The starting design is a 113-residue nanobody against limonene-1,2-epoxide hydrolase from Alphaproteobacteria. Residues are numbered sequentially along each chain, not by an antibody scheme.

Target: MSHRATLEALFDDWWAGRLEAIADRFAADAVWHFSAATKPPAIGREAIMAFLTAYAAGAVATRLRLLRAAEDGDTLFIEAVEDFDTAAGRSVLVPYAGVLTFRDGLITDWRDYFDRALVDGQITGTAALPDYAQDLLEPPGR

Starting nanobody: DVQLQASGGGSVQAGGSLRLSCVASQNIDDFKFIGWYRQVPGSQRERVALIERGEPHYAGSVEGRFTISRDNAKNSIYLQMNNLKPEDSAVYYCRAYTYDDYWGQGTQVTVSS

A model of the two together, with the target as the first chain:
Amino acid sequence: MSHRATLEALFDDWWAGRLEAIADRFAADAVWHFSAATKPPAIGREAIMAFLTAYAAGAVATRLRLLRAAEDGDTLFIEAVEDFDTAAGRSVLVPYAGVLTFRDGLITDWRDYFDRALVDGQITGTAALPDYAQDLLEPPGR
Amino acid sequence: DVQLQASGGGSVQAGGSLRLSCVASQNIDDFKFIGWYRQVPGSQRERVALIERGEPHYAGSVEGRFTISRDNAKNSIYLQMNNLKPEDSAVYYCRAYTYDDYWGQGTQVTVSS
């Protein structure tokens, strides 16, 4: 299974609420920078499971869309969009770039880069994805 | 391809009730989520109620007043809206998601004070 296909299967598990299945796709020593440079990483499956559980408690109607990907050996580079509704019903739109490293079909490192302040503003209702950034929700050339 | 047809909107006095219907072109259980969103002109669409993995989810502003339900035999979902307020006035949209995002035609709800 390609690294891209493994990630797409992870997105399906996320959708189904199969949180243990997601965590099992990580190596036991995996490091997930789920908010690179702005929050401490989740290190190991227990911490990854704790992050997934907290996310699931606060997010409704999550869509994880993979826009583009490129593989270089065991590294997968992605451009993606995450969107979800808060408990209050606000839509949160998160265009992001990511870098994943695999070993023996398991994720050992995952780094997600996005604007955390913009995400937090959308959650609280004090910001929105600007009009000039709307094209980040689709692949280039639209 | 998924088709969604929403109906049941109308005008009502504050405190009244309406029931919205959405008929899908396939079984409700085939969707990752399906439900209702609303939009006031100049604002983004907001979630009102939806069913995700068999569980209902409500916006805080409608909880206790609105009830989402389904009838799989009719490929339909419903939104029972009780104790309506002027703030509930909006165009209501049915939305369904699987691997693609599908939106129905809106139905107008107008609540007079």
């Amino acid at each position: 299974m390609s690294h891209r296909a493994t990630l797409e299967a992870l997105f399906d598990d996320w959708w189904a609420g199969r949180l243990e299945a997601i965590a099992d796709r990580f190596a036991a020593d995996a490091v997930w920078h789920f908010s690179a440079a702005t929050k401490p990483p989740a290190i190991g499956r227990e911490a990854i499971m704790a992050f997934l559980t907290a996310y699931a408690a606060g997010a409704v109607a999550t869509r994880l869309r993979l826009l583009r990907a490129a593989e270089d050996g065991d590294t997968l580079f992605i451009e993606a969009v995450e969107d979800f509704d808060t408990a209050a019903g606000r839509s949160v739109l998160v265009p992001y770039a990511g870098v994943l490293t695999f070993r023996d079909g398991l994720i050992t490192d995952w780094r997600d880069y996005f604007d955390r302040a913009l995400v937090d503003g959308q959650i609280t209702g004090t910001a929105a994805l600007p009009d000039y950034a709307q094209d980040l929700l689709e692949p280039p050339g639209r | 391809d998924v088709q969604l047809q929403a109906s049941g909107g109308g005008s009502v006095q504050a405190g009244g009730s309406l029931r919205l219907s959405c008929v899908a072109s396939q079984n409700i259980d085939d969707f990752k989520f399906i439900g209702w969103y609303r939009q006031v002109p100049g604002s983004q669409r907001e979630r009102v109620a939806l069913i995700e993995r068999g569980e209902p989810h409500y916006a805080g502003s409608v909880e206790g007043r609105f009830t989402i339900s389904r009838d799989n035999a009719k490929n339909s979902i419903y939104l029972q809206m009780n104790n309506l307020k002027p703030e509930d006035s909006a165009v209501y949209y049915c939305r369904a998601y699987t691997y693609d995002d599908y939106w129905g035609q809106g139905t107008q709800v107008t609540v007079s004070s």

All structures here are computed, and every verdict on binding comes from a prediction rather than a measurement.

The nanobody sits on the target with all three CDRs and part of its framework. In CDR1, K32 forms a salt bridge with the target's helical D12, and F33 rests against target W15, A61 and R63. In CDR2, E52 and R53 hydrogen-bond to the target backbone at A61 and W15, while H57 lies on target V60. Framework Y37 and R47 both hold the target's strand residue D85, and R47 also bonds to the backbone at T86, A87 and G89. CDR3 places Y99 on target D12 and gathers R95, Y97 and D101 around target R63. Mutations below are all in the nanobody, and each step is made on the running best and compared with it.

The first step, A59Y in CDR2, is predicted to be very harmful. The alanine only grazes target loop residue A88, and with tyrosine no reliable pose emerges. An aromatic ring may be too large for this spot.

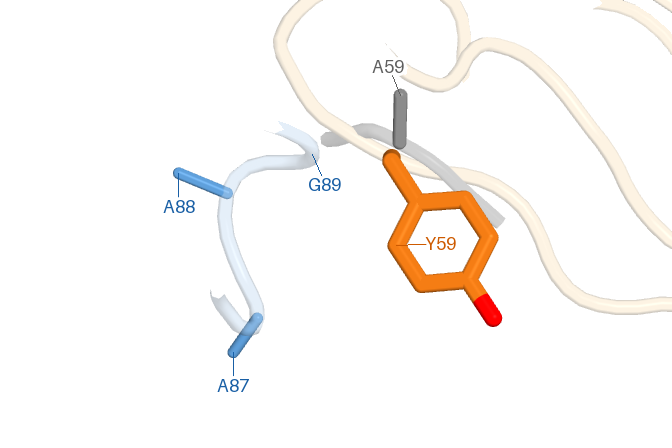
A59Y beside target A87, A88 and G89, with the old side chain in gray, the new one in orange and target residues in blue. These views use one predicted model apiece and draw its polar contacts as dashes; only those that persist from model to model count as bonds in the text.

Y97L, in CDR3, underperforms badly in silico. The tyrosine lies against target W15 and R63, whereas the leucine variant cannot be placed with confidence. Leucine keeps hydrophobic bulk but has neither a ring nor a polar group to offer the arginine, which may be the problem.

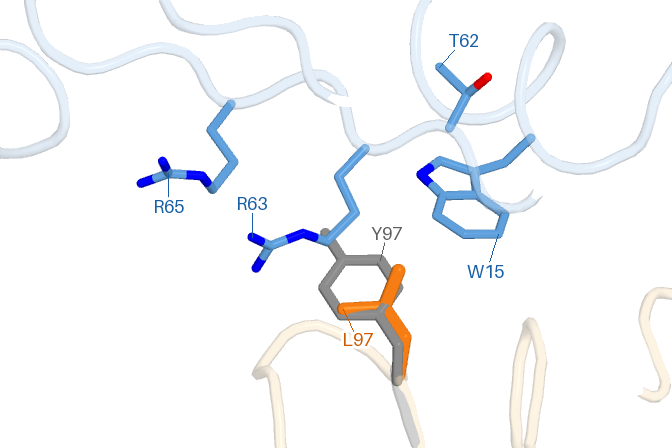
Y97L laid onto the earlier pose, with target W15, T62, R63 and R65.

T98S+Y99K, also in CDR3, is predicted to be helpful and becomes the running best. Position 98 has no steady target contact before or after, and position 99 gives up its packing on target D12 without gaining a stable replacement. A lysine near that aspartate is electrostatically reasonable, but the contacts do not explain the gain, and neither mutation can be credited alone.

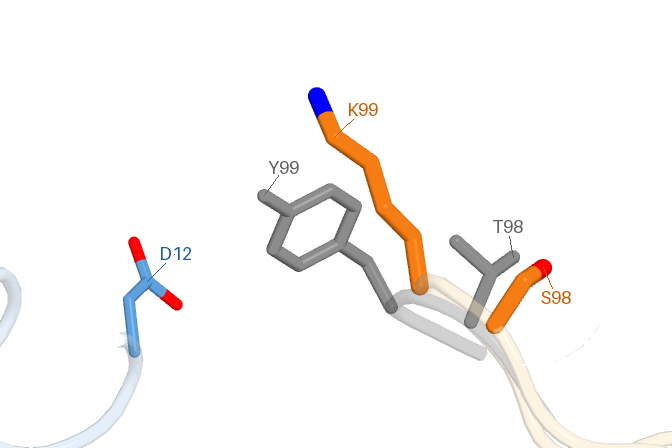
T98S+Y99K near target D12.

With F33M in CDR1, the design falls far behind in silico. The phenylalanine touches target W15, A61 and R63, and methionine leaves no dependable pose. A flexible chain probably cannot stand in for a flat, rigid ring here.

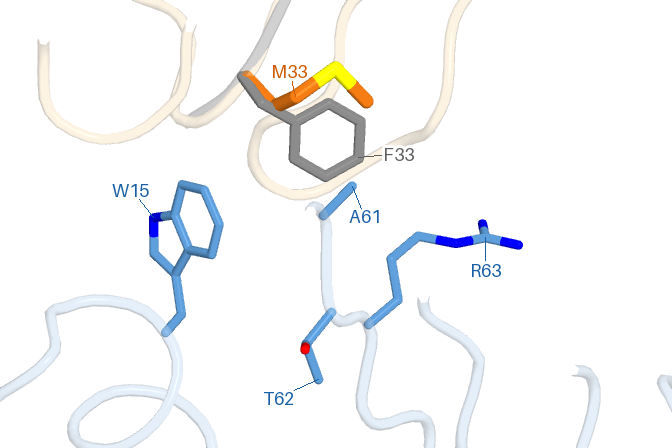
F33M laid onto the earlier pose, with target W15, A61, T62 and R63.

Y97R+D101L is predicted to do serious harm. Both original CDR3 residues lean on target R63, and D101 forms a salt bridge with it. The variant, which has no trustworthy pose, removes that acid and adds a positive charge near the arginine. Either could be responsible.

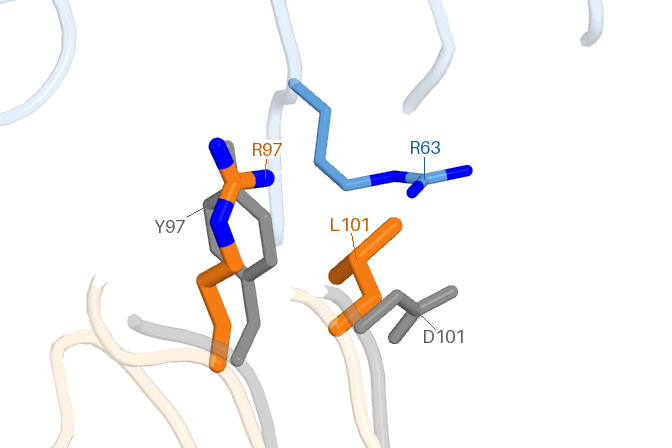
Y97R+D101L laid onto the earlier pose, with target R63.

R53L+Y97T also underperforms by a wide margin in silico. Beforehand, CDR2's R53 bonds to the backbone of target W15 and touches A16, while Y97 rests on target R63. Afterwards the placement is uncertain. Leucine cannot make that side-chain hydrogen bond and threonine has little reach, but their effects cannot be separated.

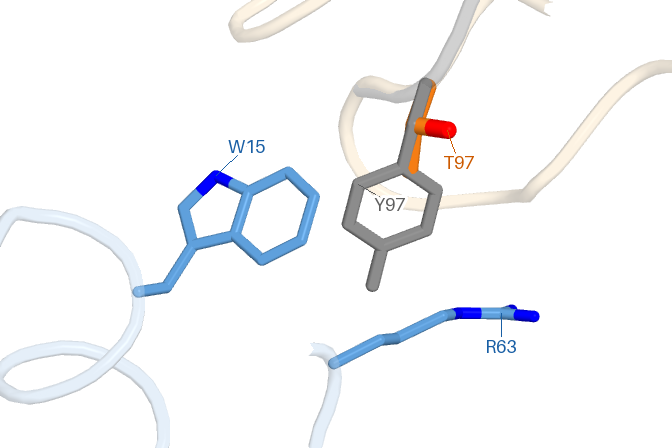
The Y97T mutation of this pair, with target W15 and R63.

A59G outperforms the running best in silico and is carried forward. The alanine brushes target A87, A88 and G89, and the glycine brushes only A88. Extra backbone freedom might help CDR2 settle against this loop, though such faint contacts give no firm explanation.

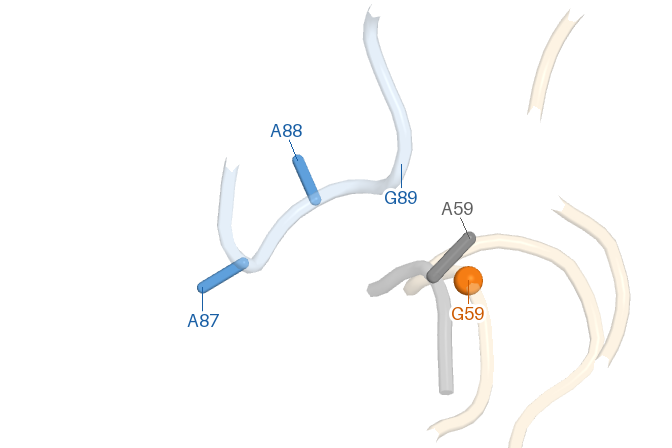
A59G beside target A87, A88 and G89.

For R95Y in CDR3, the prediction is strongly harmful. Although R95 sits near the like charge of target R63, it forms a salt bridge with the target's strand residue D83. Tyrosine packs on R63 but forfeits the bridge, and the pose shifts. R47 and E52 lose their bonds to the target backbone at A87 and A61, and Y97 leaves target W15. The pairing with D83 appears to be worth more than relief from the repulsion.

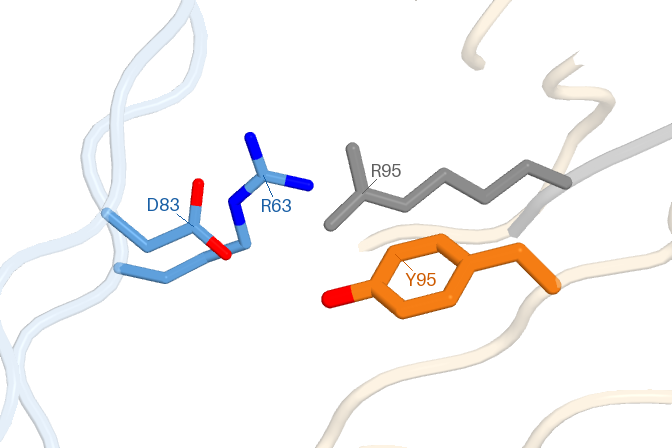
R95Y with target R63 and D83.

G59V is predicted to be harmless but no better, so glycine stays. Valine packs on target A88, and R53 gains contact with target A16, while the backbone hydrogen bond between nanobody G60 and target A88 disappears. These changes may offset one another. Position 59 evidently has room for a modest side chain, so smaller is not always better.

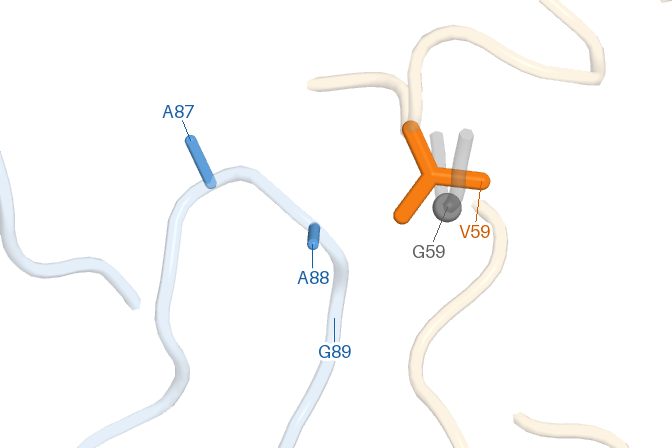
G59V beside target A87, A88 and G89.

F33L underperforms heavily in silico. Leucine touches target A61 and R63 just as phenylalanine does, but the surroundings change. R47 and H57 come off target V60, E52 loses its bond to the A61 backbone, and D101 ends up near the like charge of target D83. A new hydrogen bond from framework Q44 to target Q122 does not compensate. The ring's shape may be what keeps the neighboring contacts aligned.

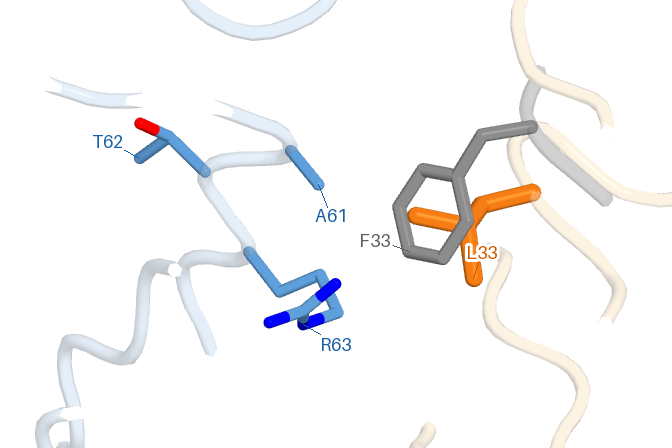
F33L with target A61, T62 and R63.

L50M, in CDR2, is predicted to be harmful, though less drastically. Leucine is only just in contact with target V60 and A61. Methionine packs on V60, but the backbone bond from G60 to target A88 is lost. G59V loses the same bond without a net penalty, so this is at most a partial explanation.

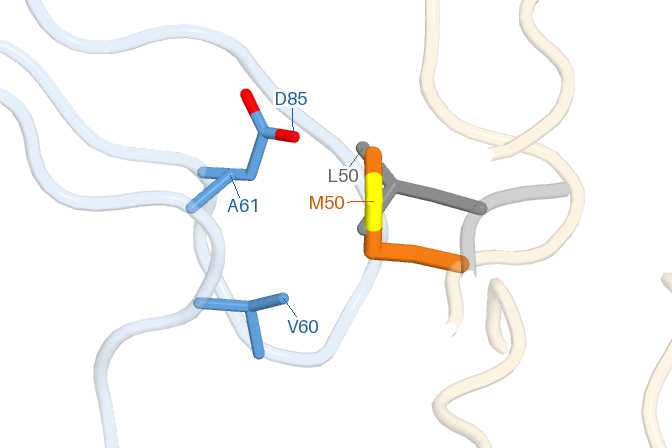
L50M with target V60, A61 and D85.

The pair Y97I+D101Q trails the running best by a long way in silico. It replaces the ring on target W15 and R63 along with the acid paired to R63, and no convincing pose results. Glutamine is polar but cannot supply the missing charge, although isoleucine could equally be at fault.

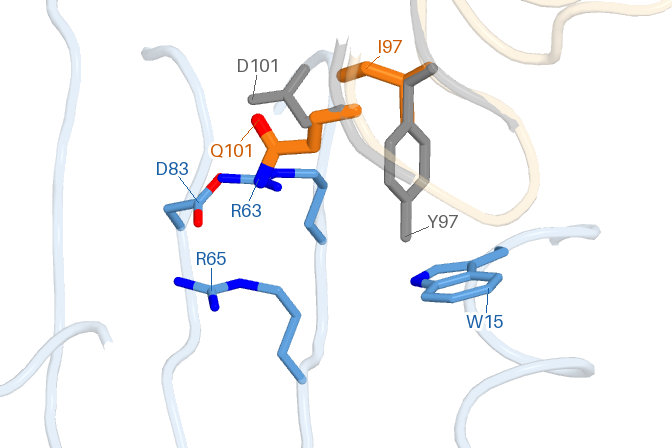
Y97I+D101Q laid onto the earlier pose, with target W15, R63, R65 and D83.

F33Y+E52V is predicted to be severely harmful. F33 and E52 both engage target A61, one by packing and the other through a hydrogen bond to its backbone, and the variant has no settled placement. Valine cannot form that side-chain bond, and the added hydroxyl may crowd the site. Tyrosine is not tested alone here, so its effect is unknown.

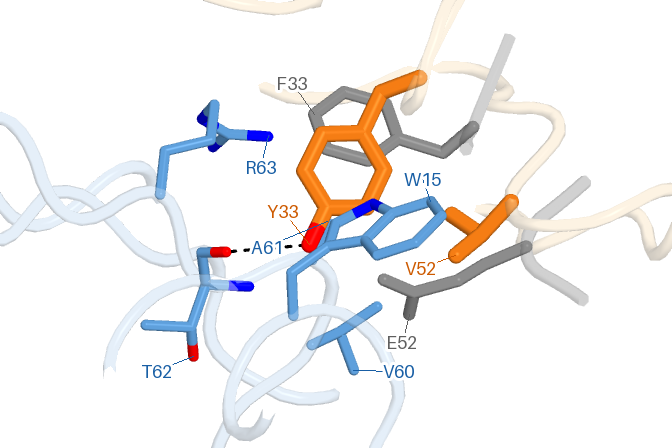
F33Y+E52V with target W15, V60, A61, T62 and R63.

R95W underperforms sharply in silico. The arginine's salt bridge to target D83 cannot be made by tryptophan, and the model finds no reliable pose. As with tyrosine, aromatic bulk seems a poor substitute for positive charge at this position.

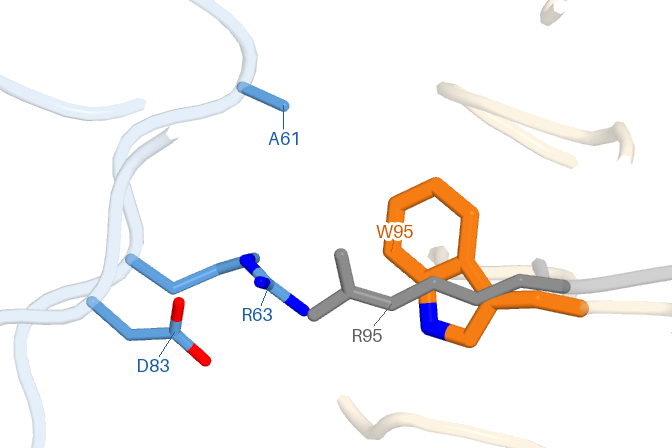
R95W with target A61, R63 and D83.

Y97D is predicted to be helpful and becomes the running best. Where tyrosine simply packs on target W15 and R63, aspartate keeps touching W15, hydrogen-bonds to it and forms a salt bridge with R63. Elsewhere, Q44 gains hydrogen bonds to target Q122 and the backbone of S91 and L129. A ring is therefore not essential at 97. A carboxylate plausibly complements both the indole NH and the arginine in a way that leucine, isoleucine, threonine and arginine cannot.

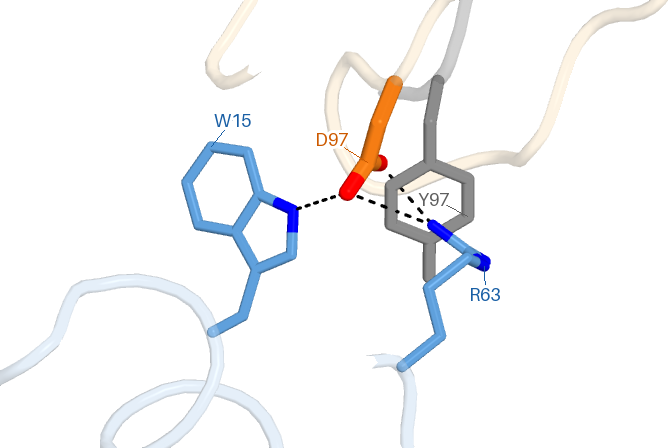
Y97D with target W15 and R63.

D100L, in CDR3, is predicted to make essentially no difference and is not kept. Both residues merely skim target R63, which suggests that this acid contributes little despite its proximity.

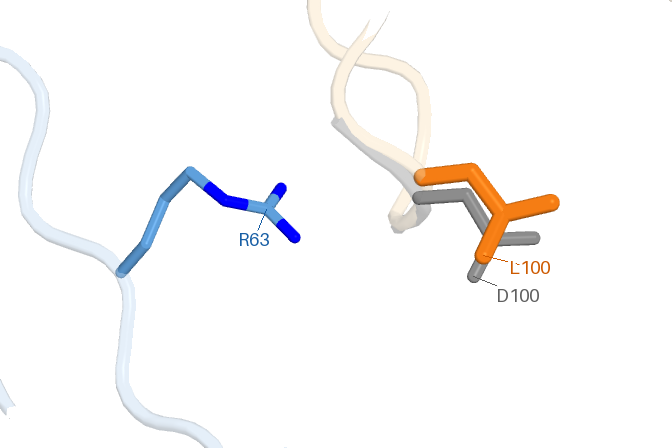
D100L near target R63.

The best design overall carries A59G+Y97D+T98S+Y99K. It far outperforms the start in silico, and its predicted interface is confident.

Final nanobody: DVQLQASGGGSVQAGGSLRLSCVASQNIDDFKFIGWYRQVPGSQRERVALIERGEPHYGGSVEGRFTISRDNAKNSIYLQMNNLKPEDSAVYYCRADSKDDYWGQGTQVTVSS

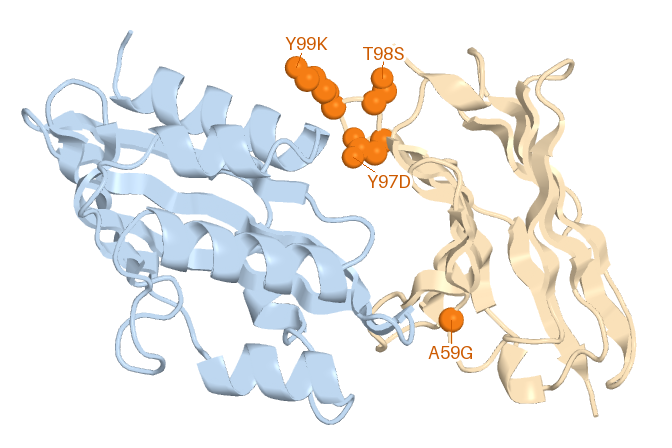
The whole final complex, with the target in pale blue, the nanobody in pale orange and the side chains that differ from the start as orange spheres.

The predictions favor a binder that matches the charges on this face of the target. Target R63 is best met by acids at 97 and 101, with D97 also bonding to target W15, although D101 is only ever changed alongside position 97. Target D83 favors arginine at 95, and in the final model it also pairs with framework R45. In that model K99 does form a salt bridge with target D12.

The models also favor phenylalanine at 33 against target A61, leucine over methionine at 50, and glycine or valine at 59. Position 100 tolerates either aspartate or leucine. Y37 and R47 on target D85, and E52 and R53 on the target backbone, are present in both the starting and final models and look worth keeping, though none is tested alone. The changes to avoid are aromatics at 95, tyrosine at 59, methionine or leucine at 33, and aliphatic or positive side chains at 97.